Biochemist: A phenylalanine sits on a helix in the middle of this site. It belongs to a Clostridiaceae protein annotated as dinitrogenase iron-molybdenum cofactor, possibly one domain of it, and the binder is a nanobody.

Target: MRIAVAVTGDIISDHFGHCENYQVFELENGEIIKEENHKNPGHAPGITPPIFVAGLNVEAAIGGTVGQGAVDVMKEAGVDVILGVSGDPRTAAKDYAAGKLSTDADAIKKCGNC

Starting binder: QVQLVESGGGLVQAGGSLRLSCAASGFTVEDGFMHWYRQAPGKEREWVAAIIGRRGFKHYADSVKGRFTISRDNAKNTVYLQMNSLKPEDTAVYYCNVMLLLRSGGKEFYWGQGTQVTVSA

Folding the sequences together gives this model.
């Protein structure tokens, strides 16, 4: 199981699309067995943050908030999008793998540049 | 050695169809962020379509949505661009491109030589 978390300053980023890095945690039997760190590419045609995350071969993406358009892109790519999450990235990844984590509906922002 | 070789370009009348191929070597197309770009005479190179990740998520520029389809054949390590309902404004050199994520955490970009597509009125 591979899970991406939007990270700024060693914690889950408030802003999924404007984070410093996407950390990928690979879990087996509820335990993290591998970690990867990927610098956020920023926004460019063909390589936006949600498209970049879709290319990391993850089952889920975790963060604070993001615009609806980015949610739609990642969901279309088969990525489960979990928003409204704060705190430690590793704890969030483990909580997702344990089925303890779901999206806060208020964390999806209706803005054109989130 | 990463290489991308485009083929399938040519001359076609407006309303016609053409299929471009991008044969890749030196990496597995499933692991790359695969793109098509195009450049018309006197214009900047523009992004056209992408196919990314092992699930093959597809994304298109607005100007080609509904007319162009990106696809790939993983067994042949080849990416395709099916171009339907072609218009004269689709005339360009079409380029295959890949972004690869390095083990070191960096990114590298590779380009093919390009293939000419000419759409006559």
């Amino acid at each position: 199981m591979r899970i991406a978390v939007a990270v700024t300053g060693d914690i889950i980023s408030d802003h999924f699309g404007h984070c410093e890095n996407y950390q990928v945690f690979e879990l087996e039997n509820g335990e993290i067995i591998k970690e990867e760190n990927h610098k956020n590419p920023g926004h460019a045609p063909g390589i936006t943050p949600p498209i970049f995350v879709a290319g990391l071969n993850v089952e889920a993406a975790i963060g604070g908030t993001v615009g609806q358009g980015a949610v739609d892109v990642m969901k279309e790519a088969g990525v489960d999008v979990i928003l409204g999450v704060s705190g430690d990235p590793r704890t969030a990844a483990k909580d997702y793998a344990a089925g303890k984590l779901s999206t806060d509906a208020d964390a999806i922002k209706k803005c054109g540049n989130c | 050695q990463v290489q991308l070789v485009e083929s399938g370009g040519g001359l076609v009348q407006a309303g016609g169809s053409l299929r471009l191929s991008c044969a890749a070597s030196g990496f597995t197309v499933e692991d790359g962020f695969m793109h098509w770009y195009r450049q018309a005479p006197g214009k900047e190179r523009e992004w056209v379509a992408a196919i990314i990740g092992r699930r093959g998520f597809k994304h298109y520029a607005d100007s080609v949505k509904g007319r162009f389809t990106i696809s790939r054949d993983n067994a042949k390590n080849t990416v395709y661009l099916q171009m339907n309902s072609l218009k004269p404004e689709d005339t360009a050199v079409y380029y295959c491109n890949v972004m690869l994520l390095l083990r070191s955490g960096g990114k590298e970009f590779y380009w093919g030589q390009g293939t000419q597509v000419t759409v006559s009125a």

How do they meet?

Structural biologist: Every structure and outcome here is a computational prediction, with no assay behind it. Numbering is sequential along each chain, without an antibody scheme. That phenylalanine is the target's F52, contacted by binder F33 in CDR1 and M99, L101 and K107 in CDR3. CDR2 covers target I51, N57 and the helix bearing V73, E76 and A77, while framework W47 rests against the target's P45 and G46.

Biochemist: Would L101->P hurt the binder's grip on the target?

Structural biologist: Yes, it is predicted to weaken binding. The CDR3 leucine lies against target F52, whereas proline only grazes target H38. Small gains in CDR2 don't compensate. Proline probably lacks the reach to cover the ring, and it also constrains the backbone.

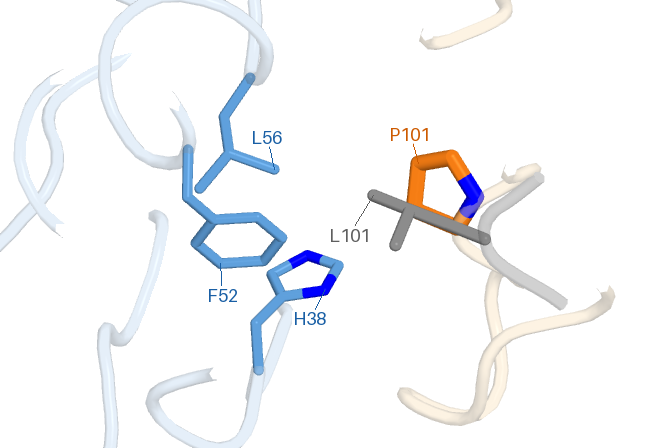
Binder L101->P beside target H38, F52 and L56, with the old side chain gray, the new one orange and target residues blue, as in all the close-ups. Dashes in these pictures mark polar contacts in a single prediction; the text follows the consensus of the predictions, so the two can differ.

Biochemist: Is F33->V with F57->V bad news for binding?

Structural biologist: Yes, predicted binding suffers badly, and the candidate cannot be placed reliably. Binder F33 covered target I47, F52 and G55, and binder F57 covered target V73, E76 and A77. Valines offer much less nonpolar surface, though the blame can't be divided between them.

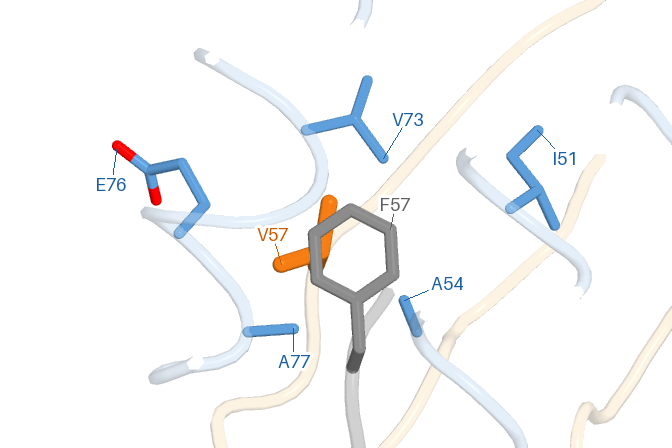
Binder F57->V with target I51, A54, V73, E76 and A77.

Biochemist: Does S104->D make the association less stable?

Structural biologist: No, computed stability is about the same. Neither side chain makes a lasting target contact from this CDR3 position, so the added charge seems to have little to act on. The starting design remains the current lead.

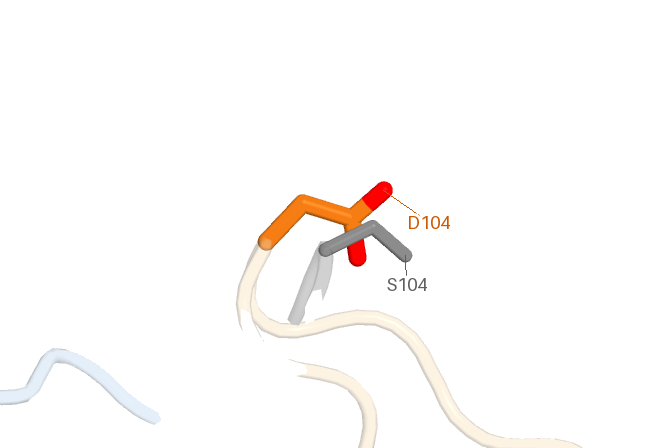
Binder S104->D, with no target residue near enough to draw.

Biochemist: Would G53->N loosen the grip?

Structural biologist: No, predicted binding holds steady. This CDR2 glycine skims target G55 and N57. Asparagine settles against target G55 and hydrogen-bonds to the backbone of target A54. However, binder F33 loses target I47, and binder R55 loses its bond to target V58. Gains and losses may cancel, and the edit isn't kept.

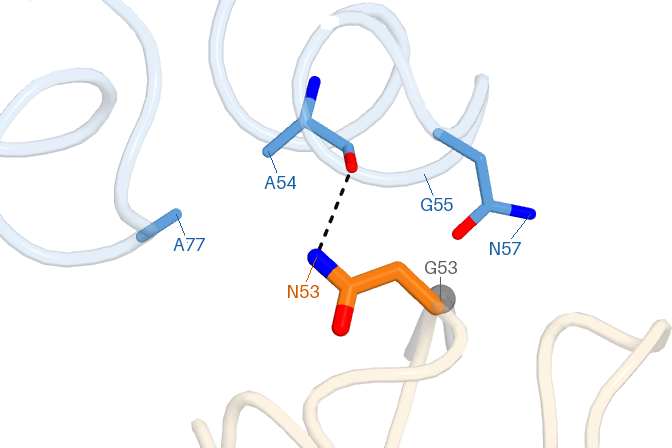
Binder G53->N with target A54, G55, N57 and A77.

Biochemist: Is F57->I bad news?

Structural biologist: Yes, modelled binding suffers. The CDR2 phenylalanine spans target V73, E76 and A77. Isoleucine keeps A77 and picks up target A54 but leaves the other two, and binder F33 slips off target I47. Being hydrophobic seems insufficient here without the ring's breadth.

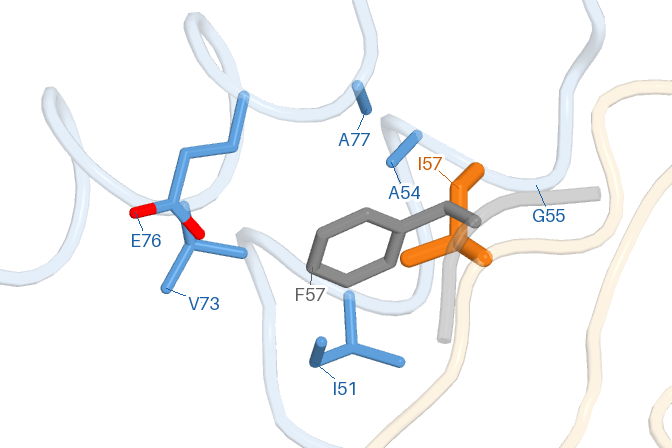
Binder F57->I with target I51, A54, V73, E76 and A77.

Biochemist: Does R55->G with L101->I destabilize the complex?

Structural biologist: Yes, it is predicted to be far less stable, with no trustworthy binding geometry. Glycine removes the CDR2 side chain that hydrogen-bonded to the backbone of target V58 and A77. Isoleucine moves the branch point of the residue lying on target F52. Either could be responsible.

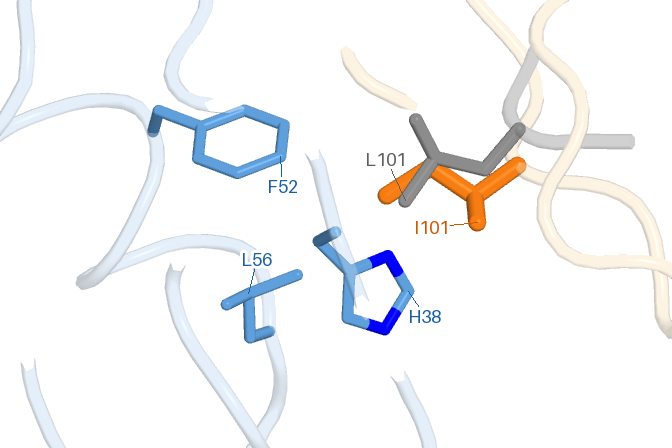
Binder L101->I with target H38, F52 and L56.

Biochemist: Would G53->D with R54->N hurt the grip?

Structural biologist: Yes, predicted binding is much weaker, and the docking is uncertain. Binder R54 lay against target N57 and bonded to it through its own backbone. The pair shortens that side chain and puts negative charge close to the target's surface, but neither effect is isolated.

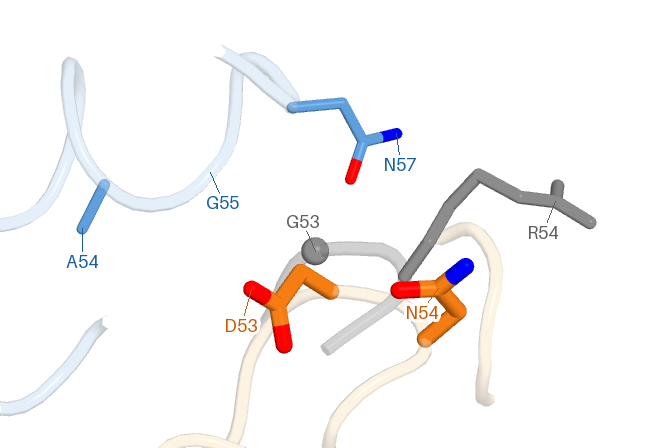
Binder G53->D and R54->N with target A54, G55 and N57.

Biochemist: Are R55->W, F57->P and L101->T together bad news?

Structural biologist: Yes, expected binding falls sharply, and no dependable arrangement emerges. The candidate simultaneously replaces the arginine bonding to the target's backbone, the ring on the target's V73 helix and the leucine on target F52. That says little about any one edit.

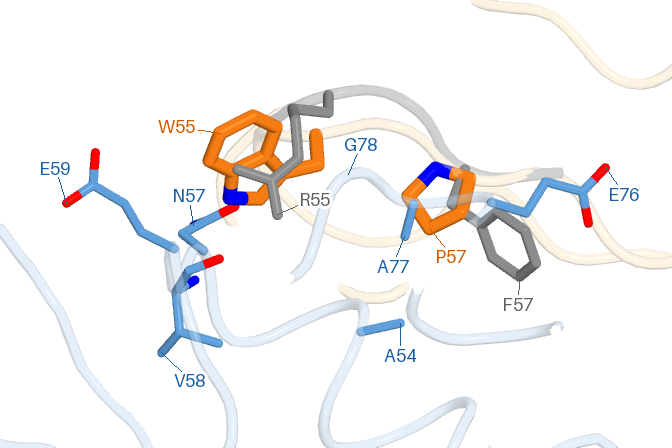
Binder R55->W and F57->P with target A54, N57, V58, E76, A77 and G78.

Biochemist: Does R54->K make the association less stable?

Structural biologist: No, predicted stability hardly moves. Lysine rests against target N57 just as arginine does, and the hydrogen bond survives because it comes from the binder's backbone. The guanidinium group appears dispensable. The current lead is unchanged.

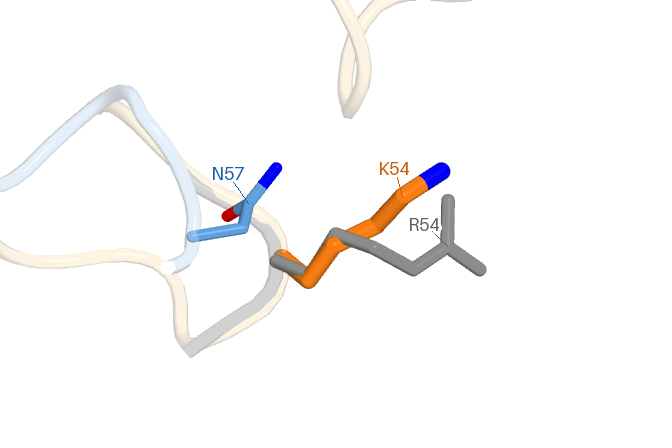
Binder R54->K with target N57.

Biochemist: Would G32->Y, F33->Y and S104->D together hurt the grip?

Structural biologist: No, they are predicted to improve it, and this candidate becomes the current lead. Binder Y33 retains the phenylalanine's contacts and adds a hydrogen bond to the backbone of target F52. Binder Y32 finds no stable partner, and D104 just brushes target K39. Nearby, binder G105 forms a backbone-to-backbone bond with target K39 and binder L101 reaches target H38, although binder R55 loses its bond to target A77.

The Y33 hydroxyl is a plausible contributor, especially as S104->D alone was neutral, but the credit belongs to the set.

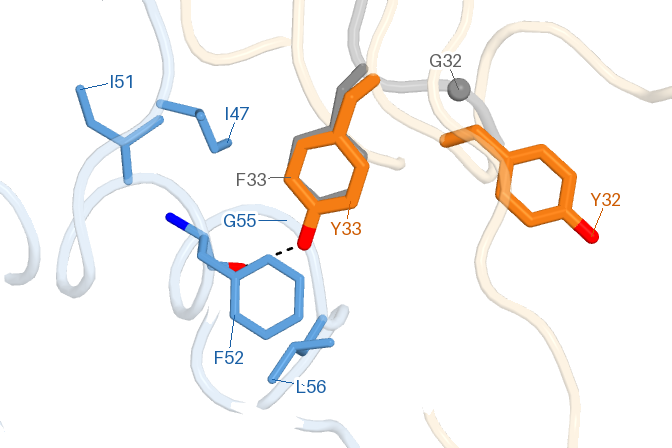
Binder F33->Y and G32->Y with target I47, I51, F52, G55 and L56.

Biochemist: Is R54->P bad news for that current lead?

Structural biologist: Yes, predicted binding suffers. Proline still touches target N57, but the backbone hydrogen bond disappears, and extra packing on target I47 and I51 doesn't make up for it. Proline has no amide hydrogen to donate and restricts the loop, which could explain why it fares worse than lysine.

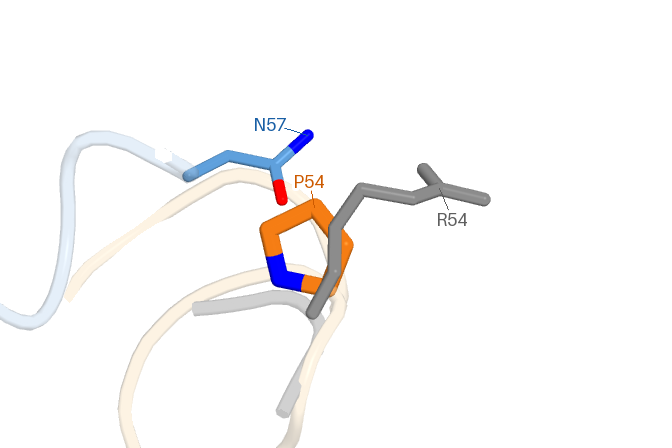
Binder R54->P with target N57.

Biochemist: Does F57->I destabilize the association in this background?

Structural biologist: Yes, it is again computed to be less stable. Of the ring's partners, isoleucine holds only target A77. Binder R55 trades its bond to target V58 for one to A77, and binder G105 lets go of target K39. Seeing the loss in both backgrounds strengthens the case for a broad aromatic here.

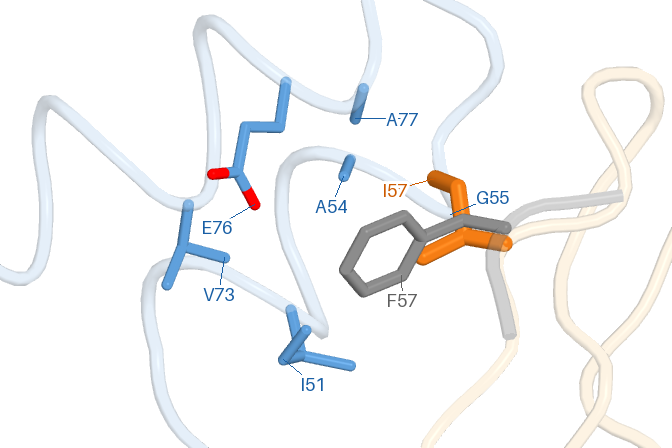
Binder F57->I with target I51, A54, V73, E76 and A77.

Biochemist: Would I52->V hurt the grip?

Structural biologist: No, the prediction is a better grip, so valine joins the current lead. In the preceding design, this CDR2 isoleucine makes only glancing contact with target I51, A54 and G55. Valine, a carbon smaller, sits firmly against them. Trimming it may let the loop nestle closer to a helix face made largely of small residues.

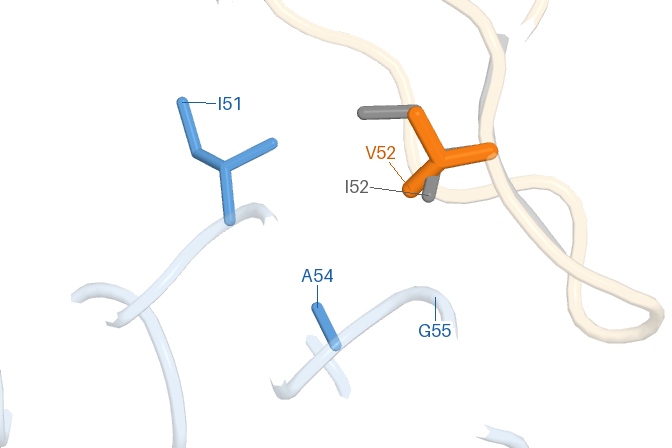
Binder I52->V with target I51, A54 and G55.

Biochemist: Are G53->L, R54->N and L101->I bad news?

Structural biologist: Yes, predicted binding is far worse, with no credible placement. Leucine adds bulk beside target G55 and N57, asparagine shortens the side chain on N57, and isoleucine reshapes the one on target H38 and F52. The last two edits each appeared in an earlier poor combination, but neither is tested alone.

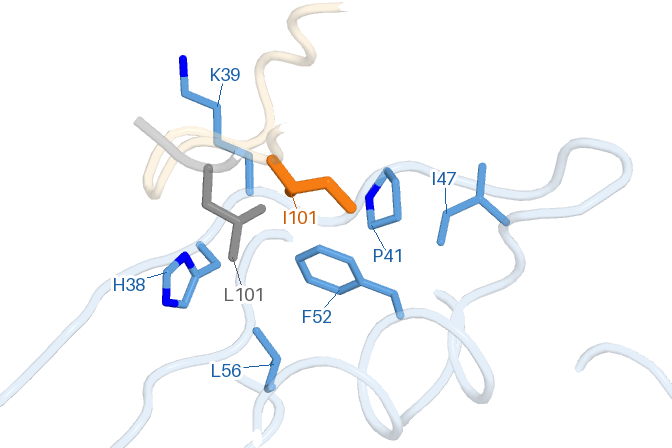
Binder L101->I, overlaid on the current lead's pose, with target H38, K39, P41, I47, F52 and L56.

Biochemist: Does K107->T with F109->H make the association less stable?

Structural biologist: No, it is predicted to become more stable, and both CDR3 edits enter the current lead. Binder K107 bonded to the backbone of target K39 and lay against target P41 and F52, while threonine scarcely reaches F52. Binder position 109 has no consistent contact before or after. The contacts don't explain the gain, and neither edit can claim it alone.

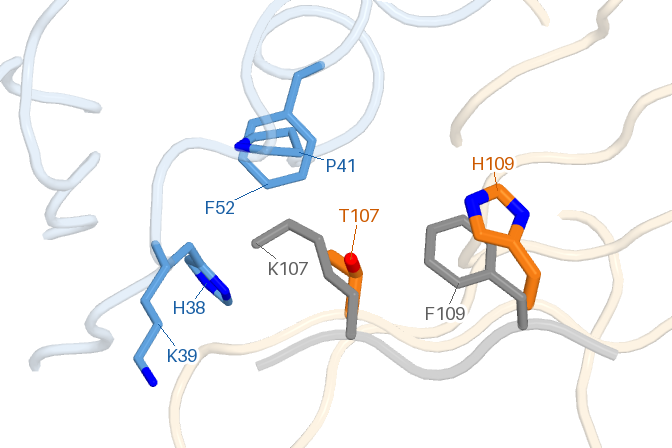
Binder K107->T and F109->H with target H38, K39, P41 and F52.

Biochemist: Would L101->R hurt the grip?

Structural biologist: No, binding is expected to hold steady. Arginine keeps leucine's contacts with target H38 and F52, extends to target L56 and bonds to the backbone of target G55. Meanwhile binder V52 comes away from target A54 and G55. Arginine's long aliphatic stem can apparently cover the ring, as proline could not. With no net gain, leucine stays.

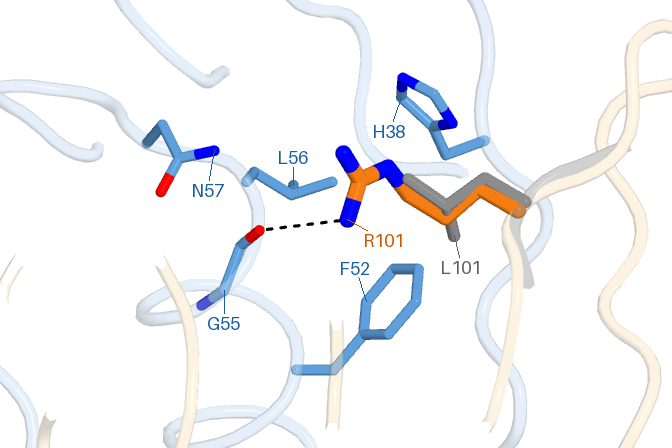
Binder L101->R with target H38, F52, G55, L56 and N57.

Biochemist: Is Y33->T bad news?

Structural biologist: Yes, modelled binding suffers. Threonine gives up target I47 and F52, including the hydrogen bond, and is left grazing target G55. Binder D31, Y37 and L101 make new contacts, but binder V52 and F57 each lose ground. A hydroxyl on a short side chain seems no substitute for a ring that fills this space.

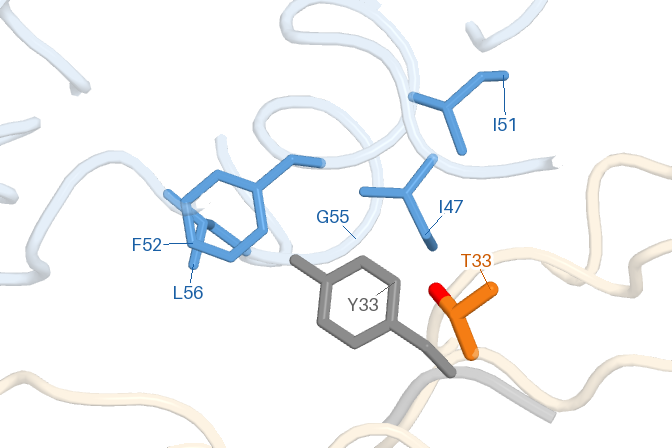
Binder Y33->T with target I47, I51, F52, G55 and L56.

Biochemist: Does R55->Y make the association less stable?

Structural biologist: No, predicted stability is about the same. Here arginine bonds to the backbone of target V58 and G78 and lies against G78. Tyrosine instead bonds to the backbone of target E76 and covers E76, A77 and G78. Positive charge therefore looks optional if the side chain can still reach the target's backbone. Arginine stays.

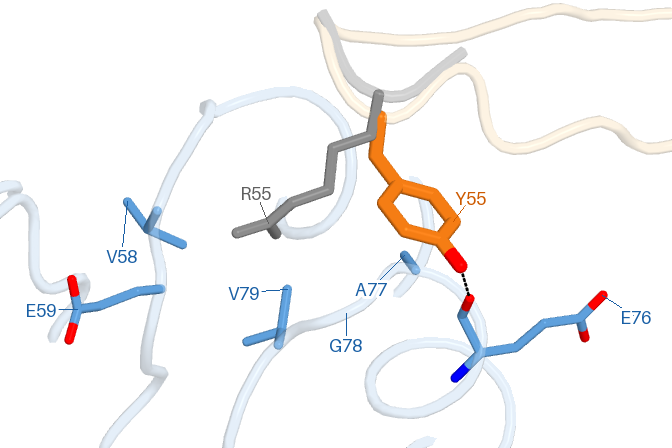
Binder R55->Y with target V58, E59, E76, A77, G78 and V79.

Biochemist: Which design comes out best overall?

Structural biologist: The one carrying G32->Y, F33->Y, I52->V, S104->D, K107->T and F109->H. Its predicted binding is far better than the start's, and its interface is modelled with confidence.

Best design: QVQLVESGGGLVQAGGSLRLSCAASGFTVEDYYMHWYRQAPGKEREWVAAIVGRRGFKHYADSVKGRFTISRDNAKNTVYLQMNSLKPEDTAVYYCNVMLLLRDGGTEHYWGQGTQVTVSA

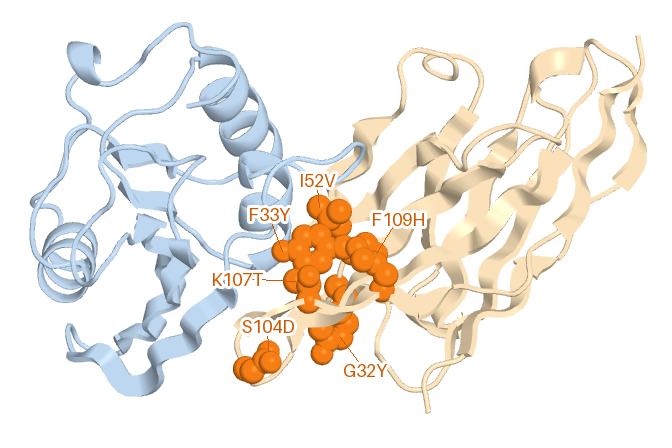
The whole final complex, with the target pale blue, the binder pale orange and side chains that differ from the start as orange spheres.

Biochemist: So what does this target want from a binder?

Structural biologist: The predictions favor broad nonpolar coverage of its helices, edged with hydrogen bonds involving backbone atoms. They favor aromatics at binder 33, over target I47, F52 and G55, and at binder 57, over target I51, V73, E76 and A77. Tyrosine at 33 also bonds to the target's backbone. Binder 52 does better with compact valine than isoleucine, and binder 101 suits a side chain that reaches target F52, such as leucine or arginine.

At the rim, binder 54 accepts arginine or lysine against target N57, and binder 55 accepts arginine or tyrosine bonding to the backbone. Binder W47, H59 and M99 add packing and G105 bonds to target K39, but none is varied, so their preferences are unknown.

The predictions argue against shrinking either aromatic, putting proline at binder 54 or 101, and replacing several contacting residues at once. They also favor judging the whole interface, because a new hydrogen bond can come at the cost of packing nearby.